Designing a minibinder against a DUF600 family protein from Ruminococcus

Our target today is a DUF600 family protein from Ruminococcus, possibly a single domain of it.
Target sequence: MYKIESAQKELCEYLISIMPVEWKRICYYSECTTGSRTSWIALIEEKTGRICTQEAFWKRYTSYPYDEMKAYVMLNKLTRNLYNAYLEKFGEDKIWCTYYLTIESDYTFHVDFGYEMPEGDIVEQHDAVFEKFFNTKYEYLEGKYPY
Starting binder: LKVERGEFDGPEGQKEFVEEVREYIREVEAGGVSDDPEKRRRILLLIAELERLIRFYEEATDEDEIIVILYYIRDLIMALIRVVRS

Structure prediction before any mutation:
């Protein structure tokens, strides 16, 4: 049973621990309901300013021992702990279902919540999430700087 | 469809659910997926993700990990069904 502050700290610490490279920004998105969870990760690389989404982590940083299964499982557990802490404090009528987290290189962070479940498919939602974090379209970046 | 309920109680129910997901993927692929390029892209990405998660399910030995993976598979199969029907 976690307080909100402790659950948030654990999630941030885990996200930092799994980055394959020095970063300027970590971006994390999750959808939470009683029966489902998703996660999405990206980073901005410190030295180059390049954006890398989790789909490319192991392709771009091939010497990094990224365990995708462990990350999926751990992020789900940590985000569920955070969700449950909010649910306990605020109740079902005031619970979020989407969660946006940005961690800056100085370890400050910003959180946004959504209270309506997205209606599009997960591919459409992940494209929209990319646009929200980076103010540009995912396909556009891939076409001009394919990582 | 039975897979649309996303119900899996116990190890046998979990295995049955995953087999139903595999069968649905095969049906979509046998039907040619789609002649619309954007819809085809979305379907193929969802199938690739589902196949990856099914491998995670097969490799996982911890019950808590298995349940997390299965919930994610359930969300993705529902998304795939919606895209196919759109």
Every structure and every binding effect I describe is a computed prediction, plausible perhaps, but not a measurement.

The first mutant is D75R. Position 75 is on the binder's helix 3, where D75 hydrogen-bonds to the target's S36 and packs against it. The swap is predicted to weaken binding, so the starting design remains the running best. The model can't place R75 reliably, so we have no new contacts to read. A plausible reason is that a long, positively charged side chain is a poor substitute for a short acid beside this small serine.

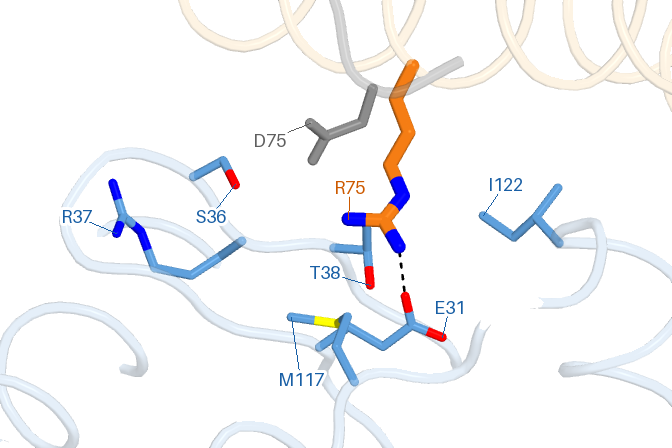
Close-up of D75R with target residues E31, S36, R37, T38, M117 and I122; the old side chain is gray, the new one orange and the target blue. The close-ups each come from a single predicted structure, whose polar contacts are dashed; the text follows the consensus of the predictions, so the two can differ.

Next comes L53K, on helix 2. L53 packs on the target's Y72, a greasy side chain against an aromatic ring. This swap is predicted to be tolerated, with binding about level, and the running best stays put. K53 still packs on Y72 and adds a salt bridge with the target's E68. Elsewhere, the binder's E49 loses its hydrogen bond to Y72, and D75 loses the one to S36. Perhaps the new charge pairing roughly offsets those losses.

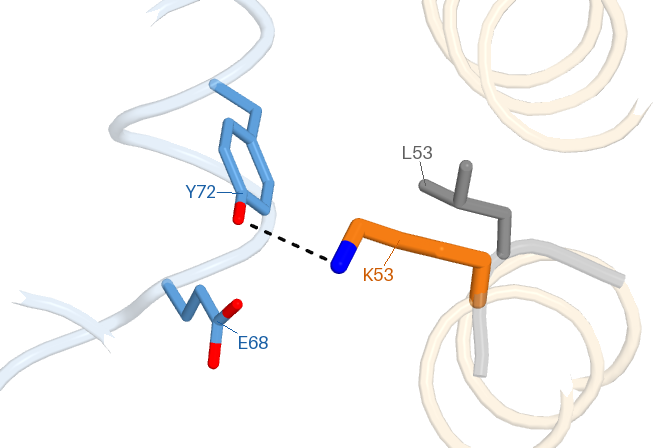
Close-up of L53K with target residues E68 and Y72.

Now Y71E, back on helix 3. In the starting design Y71 only grazes the target, near G35 and R80. The mutant outperforms the start in silico, and Y71E becomes the running best. The contacts remain slight: E71 sits near the target's G35 and R37. An acid near a basic arginine is a reasonable explanation for the gain, but with so little direct contact I'd hold it loosely.

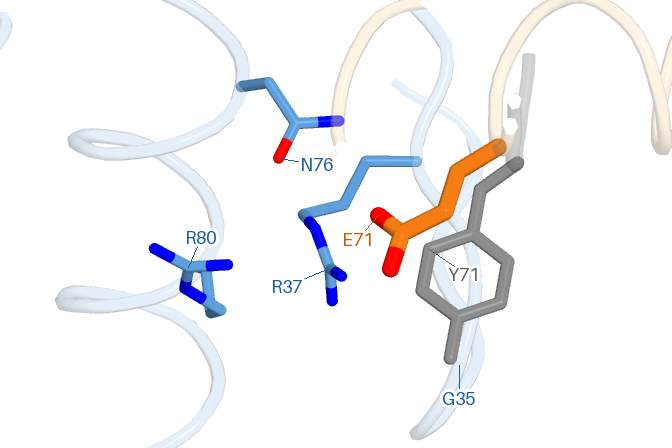
Close-up of Y71E with target residues G35, R37, N76 and R80.

The same position gives us E71D, which keeps the negative charge and shortens the side chain. E71, remember, makes only light contact with G35 and R37. By the score the two are about equal, so E71 stays. D71 has no steady contact with the target. Around it, the binder's R55 gains a salt bridge with E68, while V68 no longer packs on V73 and E59 comes near the like-charged D67. The shared negative charge may be why the two acids score alike.

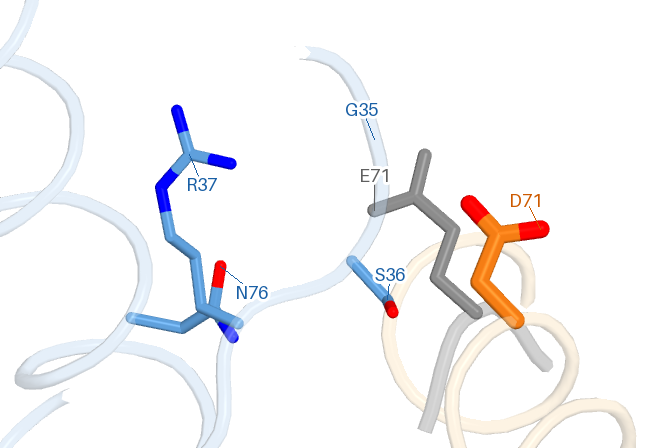
Close-up of E71D with target residues G35, S36, R37 and N76.

On to F56P, in helix 2. F56 packs on three target residues at once: E68, M69 and Y72. Proline here is computed to be unfavorable, and the running best is unchanged. The model offers no dependable position for P56. The likely cost is the loss of a large aromatic side chain from a spot where it had plenty to touch; proline is also a poor fit for the middle of a helix.

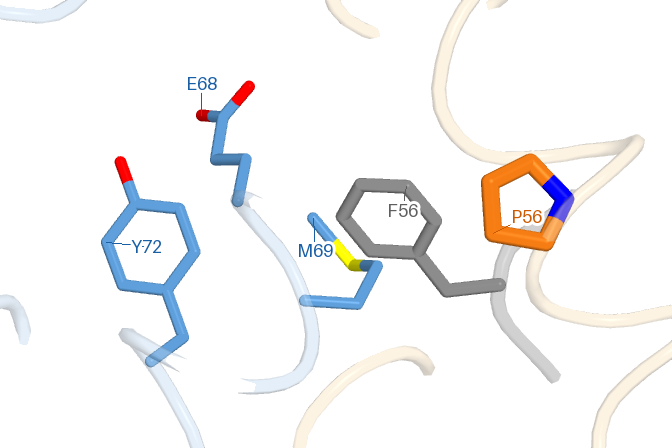
Close-up of F56P with target residues E68, M69 and Y72.

F56M tests the same site with a side chain that is still greasy and fairly long, but has no ring. The phenylalanine it replaces has the same three partners, E68, M69 and Y72. This mutant is also inferior by the score and isn't carried forward. Again the new side chain can't be placed with confidence. The inference is that greasiness alone may not replace the aromatic ring.

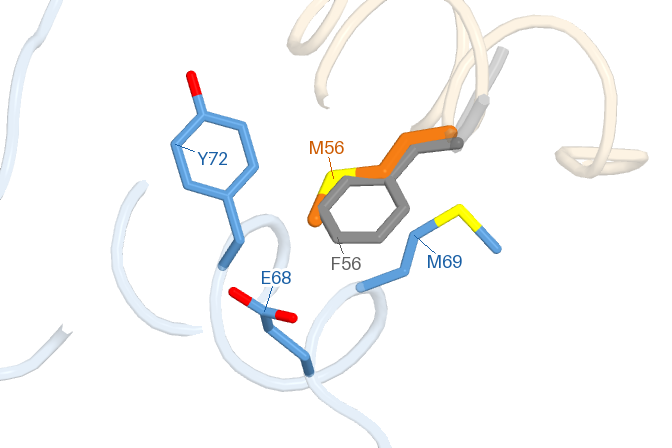
Close-up of F56M, made on the Y71E design, with target residues E68, M69 and Y72.

The next mutant joins two swaps, R52L/Y72W. On helix 2, the binder's R52 forms a salt bridge with E68 and a hydrogen bond to the target's Y72. On helix 3, the binder's own Y72 packs on the target's Y72 and N76, and its side chain hydrogen-bonds to the backbone of that target tyrosine. Together the swaps are predicted to weaken binding, and neither is kept. L52 scarcely meets E68, and W72 packs on the target's Y72 alone. Lost polar contacts could explain the drop, but the pair doesn't tell us which swap is responsible.

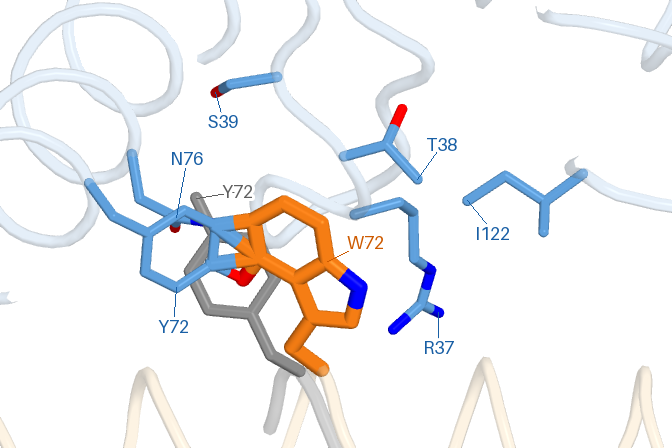
Close-up of Y72W with target residues R37, T38, S39, Y72, N76 and I122.

Another pair follows, E71D/D75N, both on helix 3. In the running best, E71 lightly touches G35 and R37, and D75 lightly touches S36 and R37. The double mutant comes out about even in the predictions, so the running best holds. D71 now packs on S36, and N75 hydrogen-bonds to S36. Against that, the binder's E65 loses its packing and salt bridge with K70, and E38 lies close to the like-charged D127. Gains and losses may simply balance.

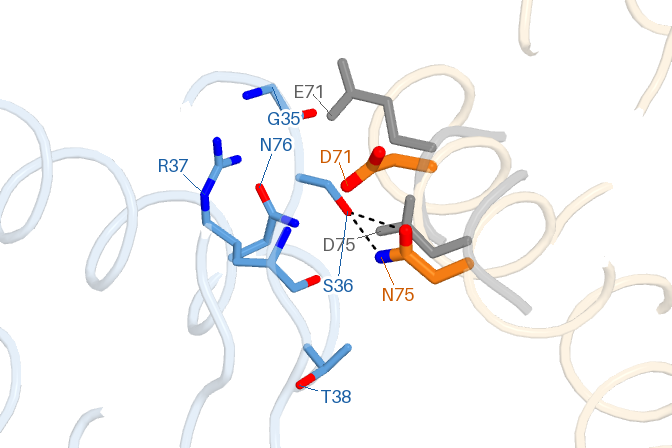
Close-up of E71D/D75N with target residues G35, S36, R37, T38 and N76.

Then L76Y, further along helix 3. L76 packs on the target's I122. The swap is predicted to strengthen binding by a large margin, and Y71E/L76Y is the new running best. Y76 still packs on I122, so the partner is the same; a larger aromatic surface against that isoleucine is the likeliest local reason. The binder's R40 also gains a salt bridge with E142, while E65 loses its contacts with K70 and E38 sits near D127. The listed contacts alone don't account for so large a step.

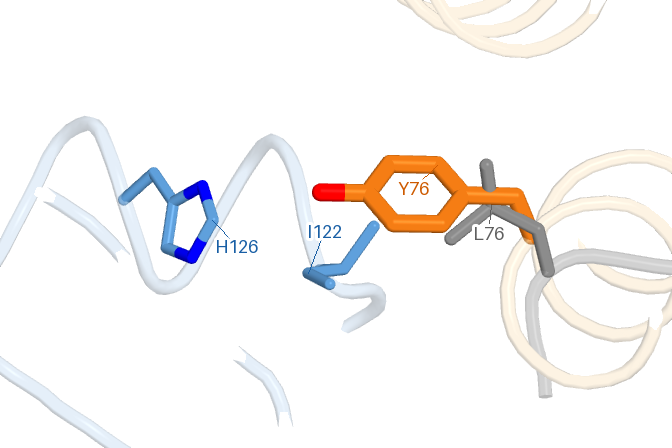
Close-up of L76Y with target residues I122 and H126.

With that background we try F56V/A79F. F56 still packs on E68, M69 and Y72, while A79, on helix 3, just brushes I122. The pair is predicted to be strongly damaging, and both swaps are dropped. V56 reaches only M69. F79 packs on T38 and I122, but Y76 loses its packing on I122 and D75 its hydrogen bond to S36. The smaller side chain at 56 probably gives up useful contact, though the bulk at 79 could be hurting too.

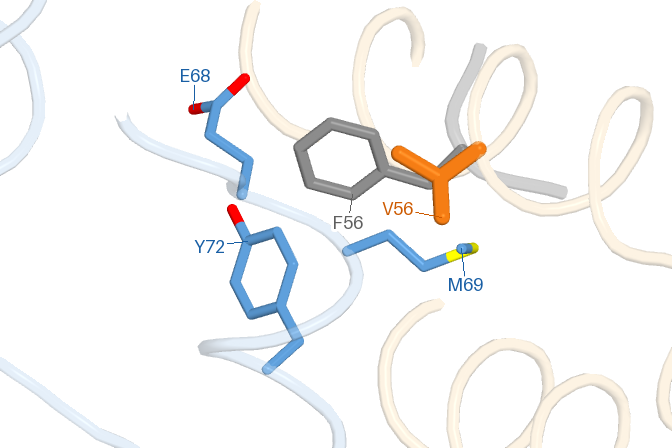
Close-up of F56V with target residues E68, M69 and Y72.

F56M returns, this time on the Y71E/L76Y background. The phenylalanine's partners are again E68, M69 and Y72. Methionine underperforms heavily in silico, and F56 stays. Here M56 is placed with confidence and packs on all three of those residues, so a list of contacts doesn't explain the loss. What is missing is the aromatic ring, which may matter for the quality of the packing.

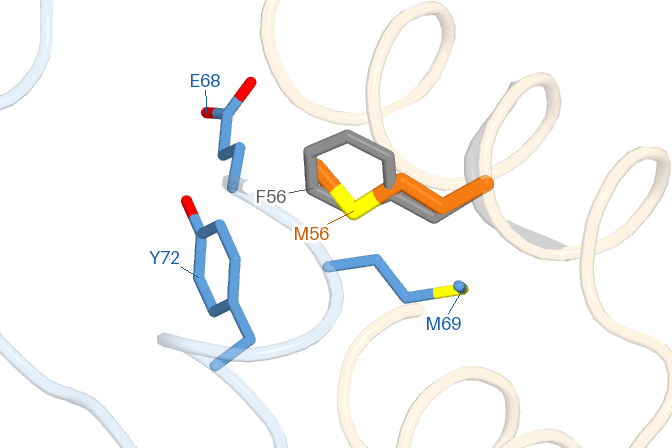
Close-up of F56M, made on the Y71E/L76Y design, with target residues E68, M69 and Y72.

E65L takes us to the start of helix 3. In the current model E65 packs on V73, near the target's basic K70. The mutant is predicted to bind far more weakly, and the running best is unchanged. L65 packs on both M69 and V73, so it actually gains a greasy neighbor, though the binder's A60 loses its contact with M69. My guess is that removing an acid from the neighborhood of K70 costs more than the extra packing returns.

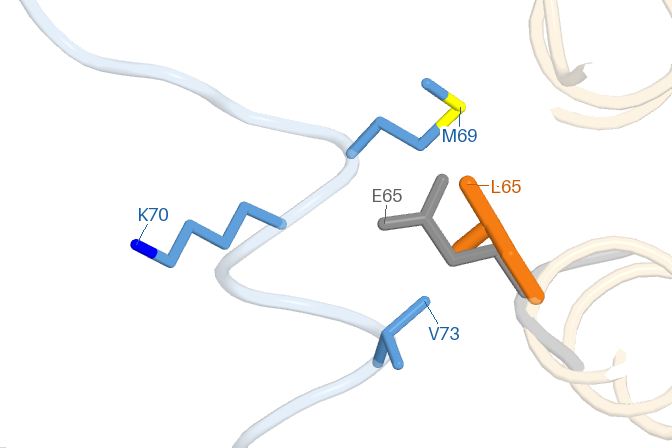
Close-up of E65L with target residues M69, K70 and V73.

R42K/A79N pairs a swap on helix 2 with one on helix 3. R42 forms salt bridges with D121 and E124 and packs on V123 and E124; A79 barely reaches I122. The pair is computed to be favorable, a plain gain, and Y71E/L76Y/R42K/A79N becomes the running best. K42 keeps both salt bridges and also packs on D121. N79 packs on I122, and its side chain hydrogen-bonds to that residue's backbone. That added polar contact is an attractive explanation, but the swaps weren't separated, so they share the credit.

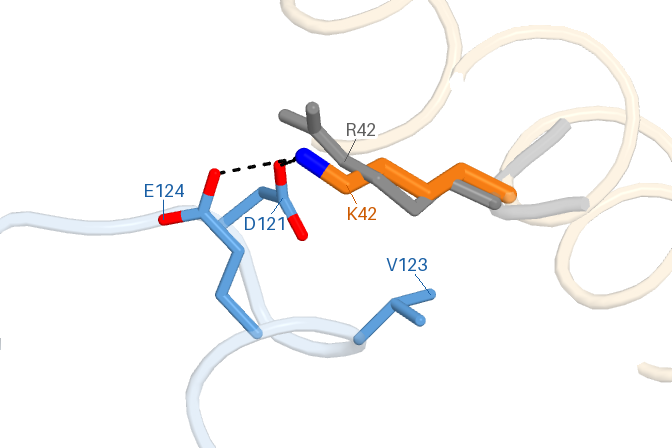
Close-up of R42K with target residues D121, V123 and E124.

Y72E revisits the binder's own Y72, which packs on the target's Y72 and N76 and hydrogen-bonds to the former's backbone. The outcome is roughly neutral by prediction, and the tyrosine remains. E72 still packs on the target's Y72 and hydrogen-bonds to it. Nearby, E49 loses its hydrogen bond to that same residue, while R52 gains packing on E68. Retaining a polar contact may help this swap pass.

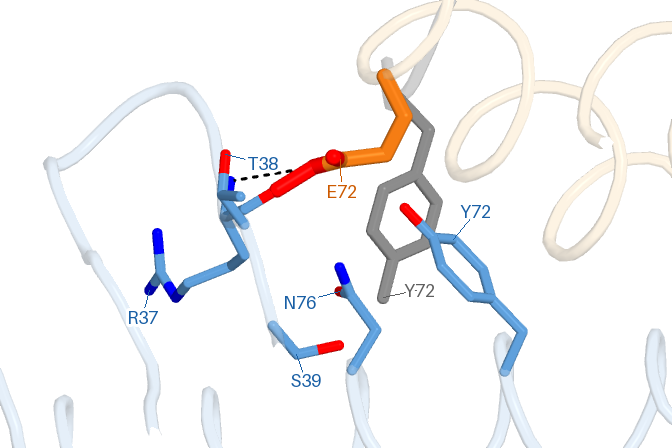
Close-up of Y72E with target residues R37, T38, S39, Y72 and N76.

V68E is in the middle of helix 3, where V68 packs on V73 and N76. It is predicted to be damaging, and V68 is kept. On paper E68 looks busy: it packs on V73, hydrogen-bonds to N76 and forms a salt bridge with the target's R80. Yet R41 loses packing on Y140 and R82 on G120. Placing a full charge beside greasy V73 may cost more than the new polar contacts repay.

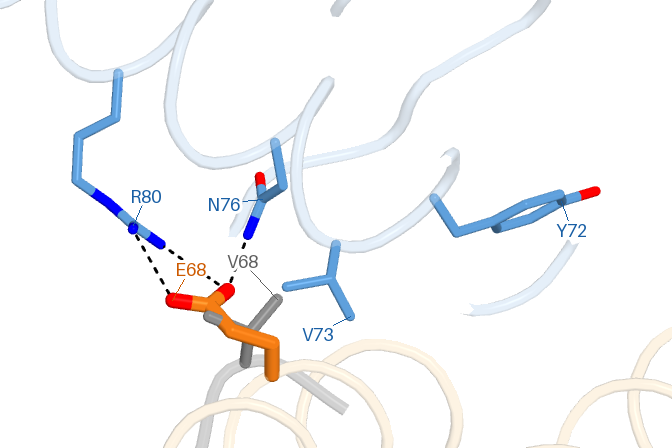
Close-up of V68E with target residues Y72, V73, N76 and R80.

Y72L removes both ring and hydroxyl from the binder's Y72, along with its packing on the target's Y72 and N76 and its hydrogen bond to the target backbone. Even so, predicted binding is nearly unchanged, and the running best stands. L72 only skims R37, Y72 and N76. The binder's R52 now hydrogen-bonds to and packs on the target's Y72, which may make up for some of the loss.

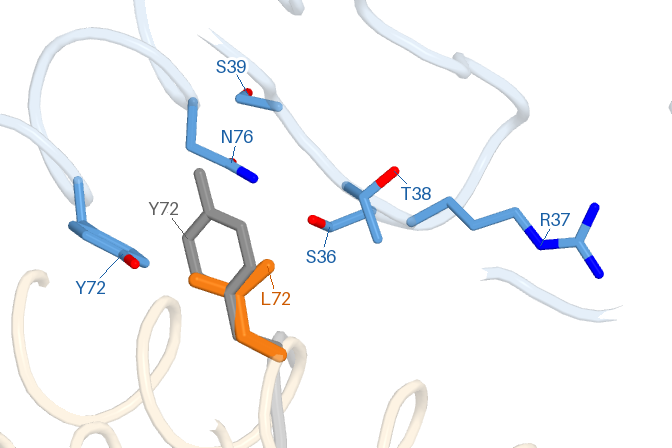
Close-up of Y72L with target residues S36, R37, T38, S39, Y72 and N76.

V68S puts a small, uncharged polar side chain where V68 packs on V73 and N76. It is predicted to be tolerated, about level with the running best, and isn't adopted. S68 still packs on both residues. Being small and uncharged, it probably disturbs this patch less than glutamate does.

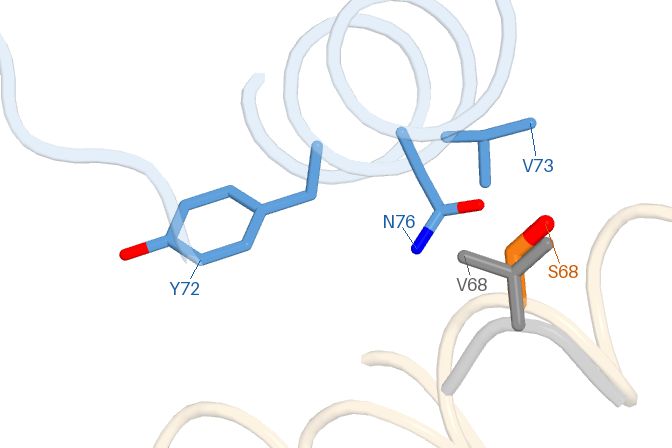
Close-up of V68S with target residues Y72, V73 and N76.

That leaves Y71E/L76Y/R42K/A79N as the overall best, predicted to bind far more strongly than the starting design.
Final binder: LKVERGEFDGPEGQKEFVEEVREYIREVEAGGVSDDPEKRRKILLLIAELERLIRFYEEATDEDEIIVILEYIRDYIMNLIRVVRS

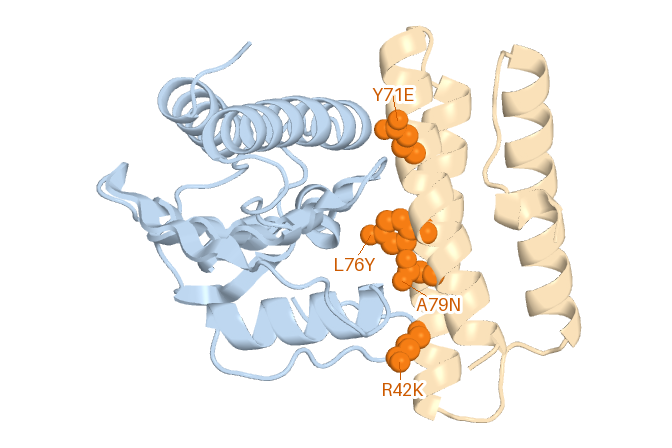
The whole final complex, with the target pale blue, the binder pale orange and the side chains that differ from the start shown as orange spheres.

So what does this target want from a binder? The predictions favor two helices that mix greasy packing with well-placed charge. On helix 2, position 56 wants phenylalanine, set against E68, M69 and Y72; methionine fared badly twice, proline also lost, and valine failed in a pair. Position 42 wants a basic side chain facing D121 and E124, and lysine serves at least as part of a winning pair. Position 53 accepts leucine or lysine.

On helix 3, keep the acid at 65, near K70, and favor tyrosine at 76, against I122. At 79, asparagine looks promising beside I122, though its gain came together with R42K, and phenylalanine was tried only alongside the loss of F56. Position 71 prefers an acid to tyrosine, and either acid will do. Position 75 suits a short polar side chain near S36; avoid arginine there. Position 68 takes valine or serine, but not glutamate. Position 72 is forgiving: glutamate and leucine both pass, and tryptophan's poor showing is tangled up with R52L.

The broader caution is that adding contacts isn't enough. E65L and V68E both gained some and still lost ground in the predictions, so the character of the side chain has to suit its surroundings.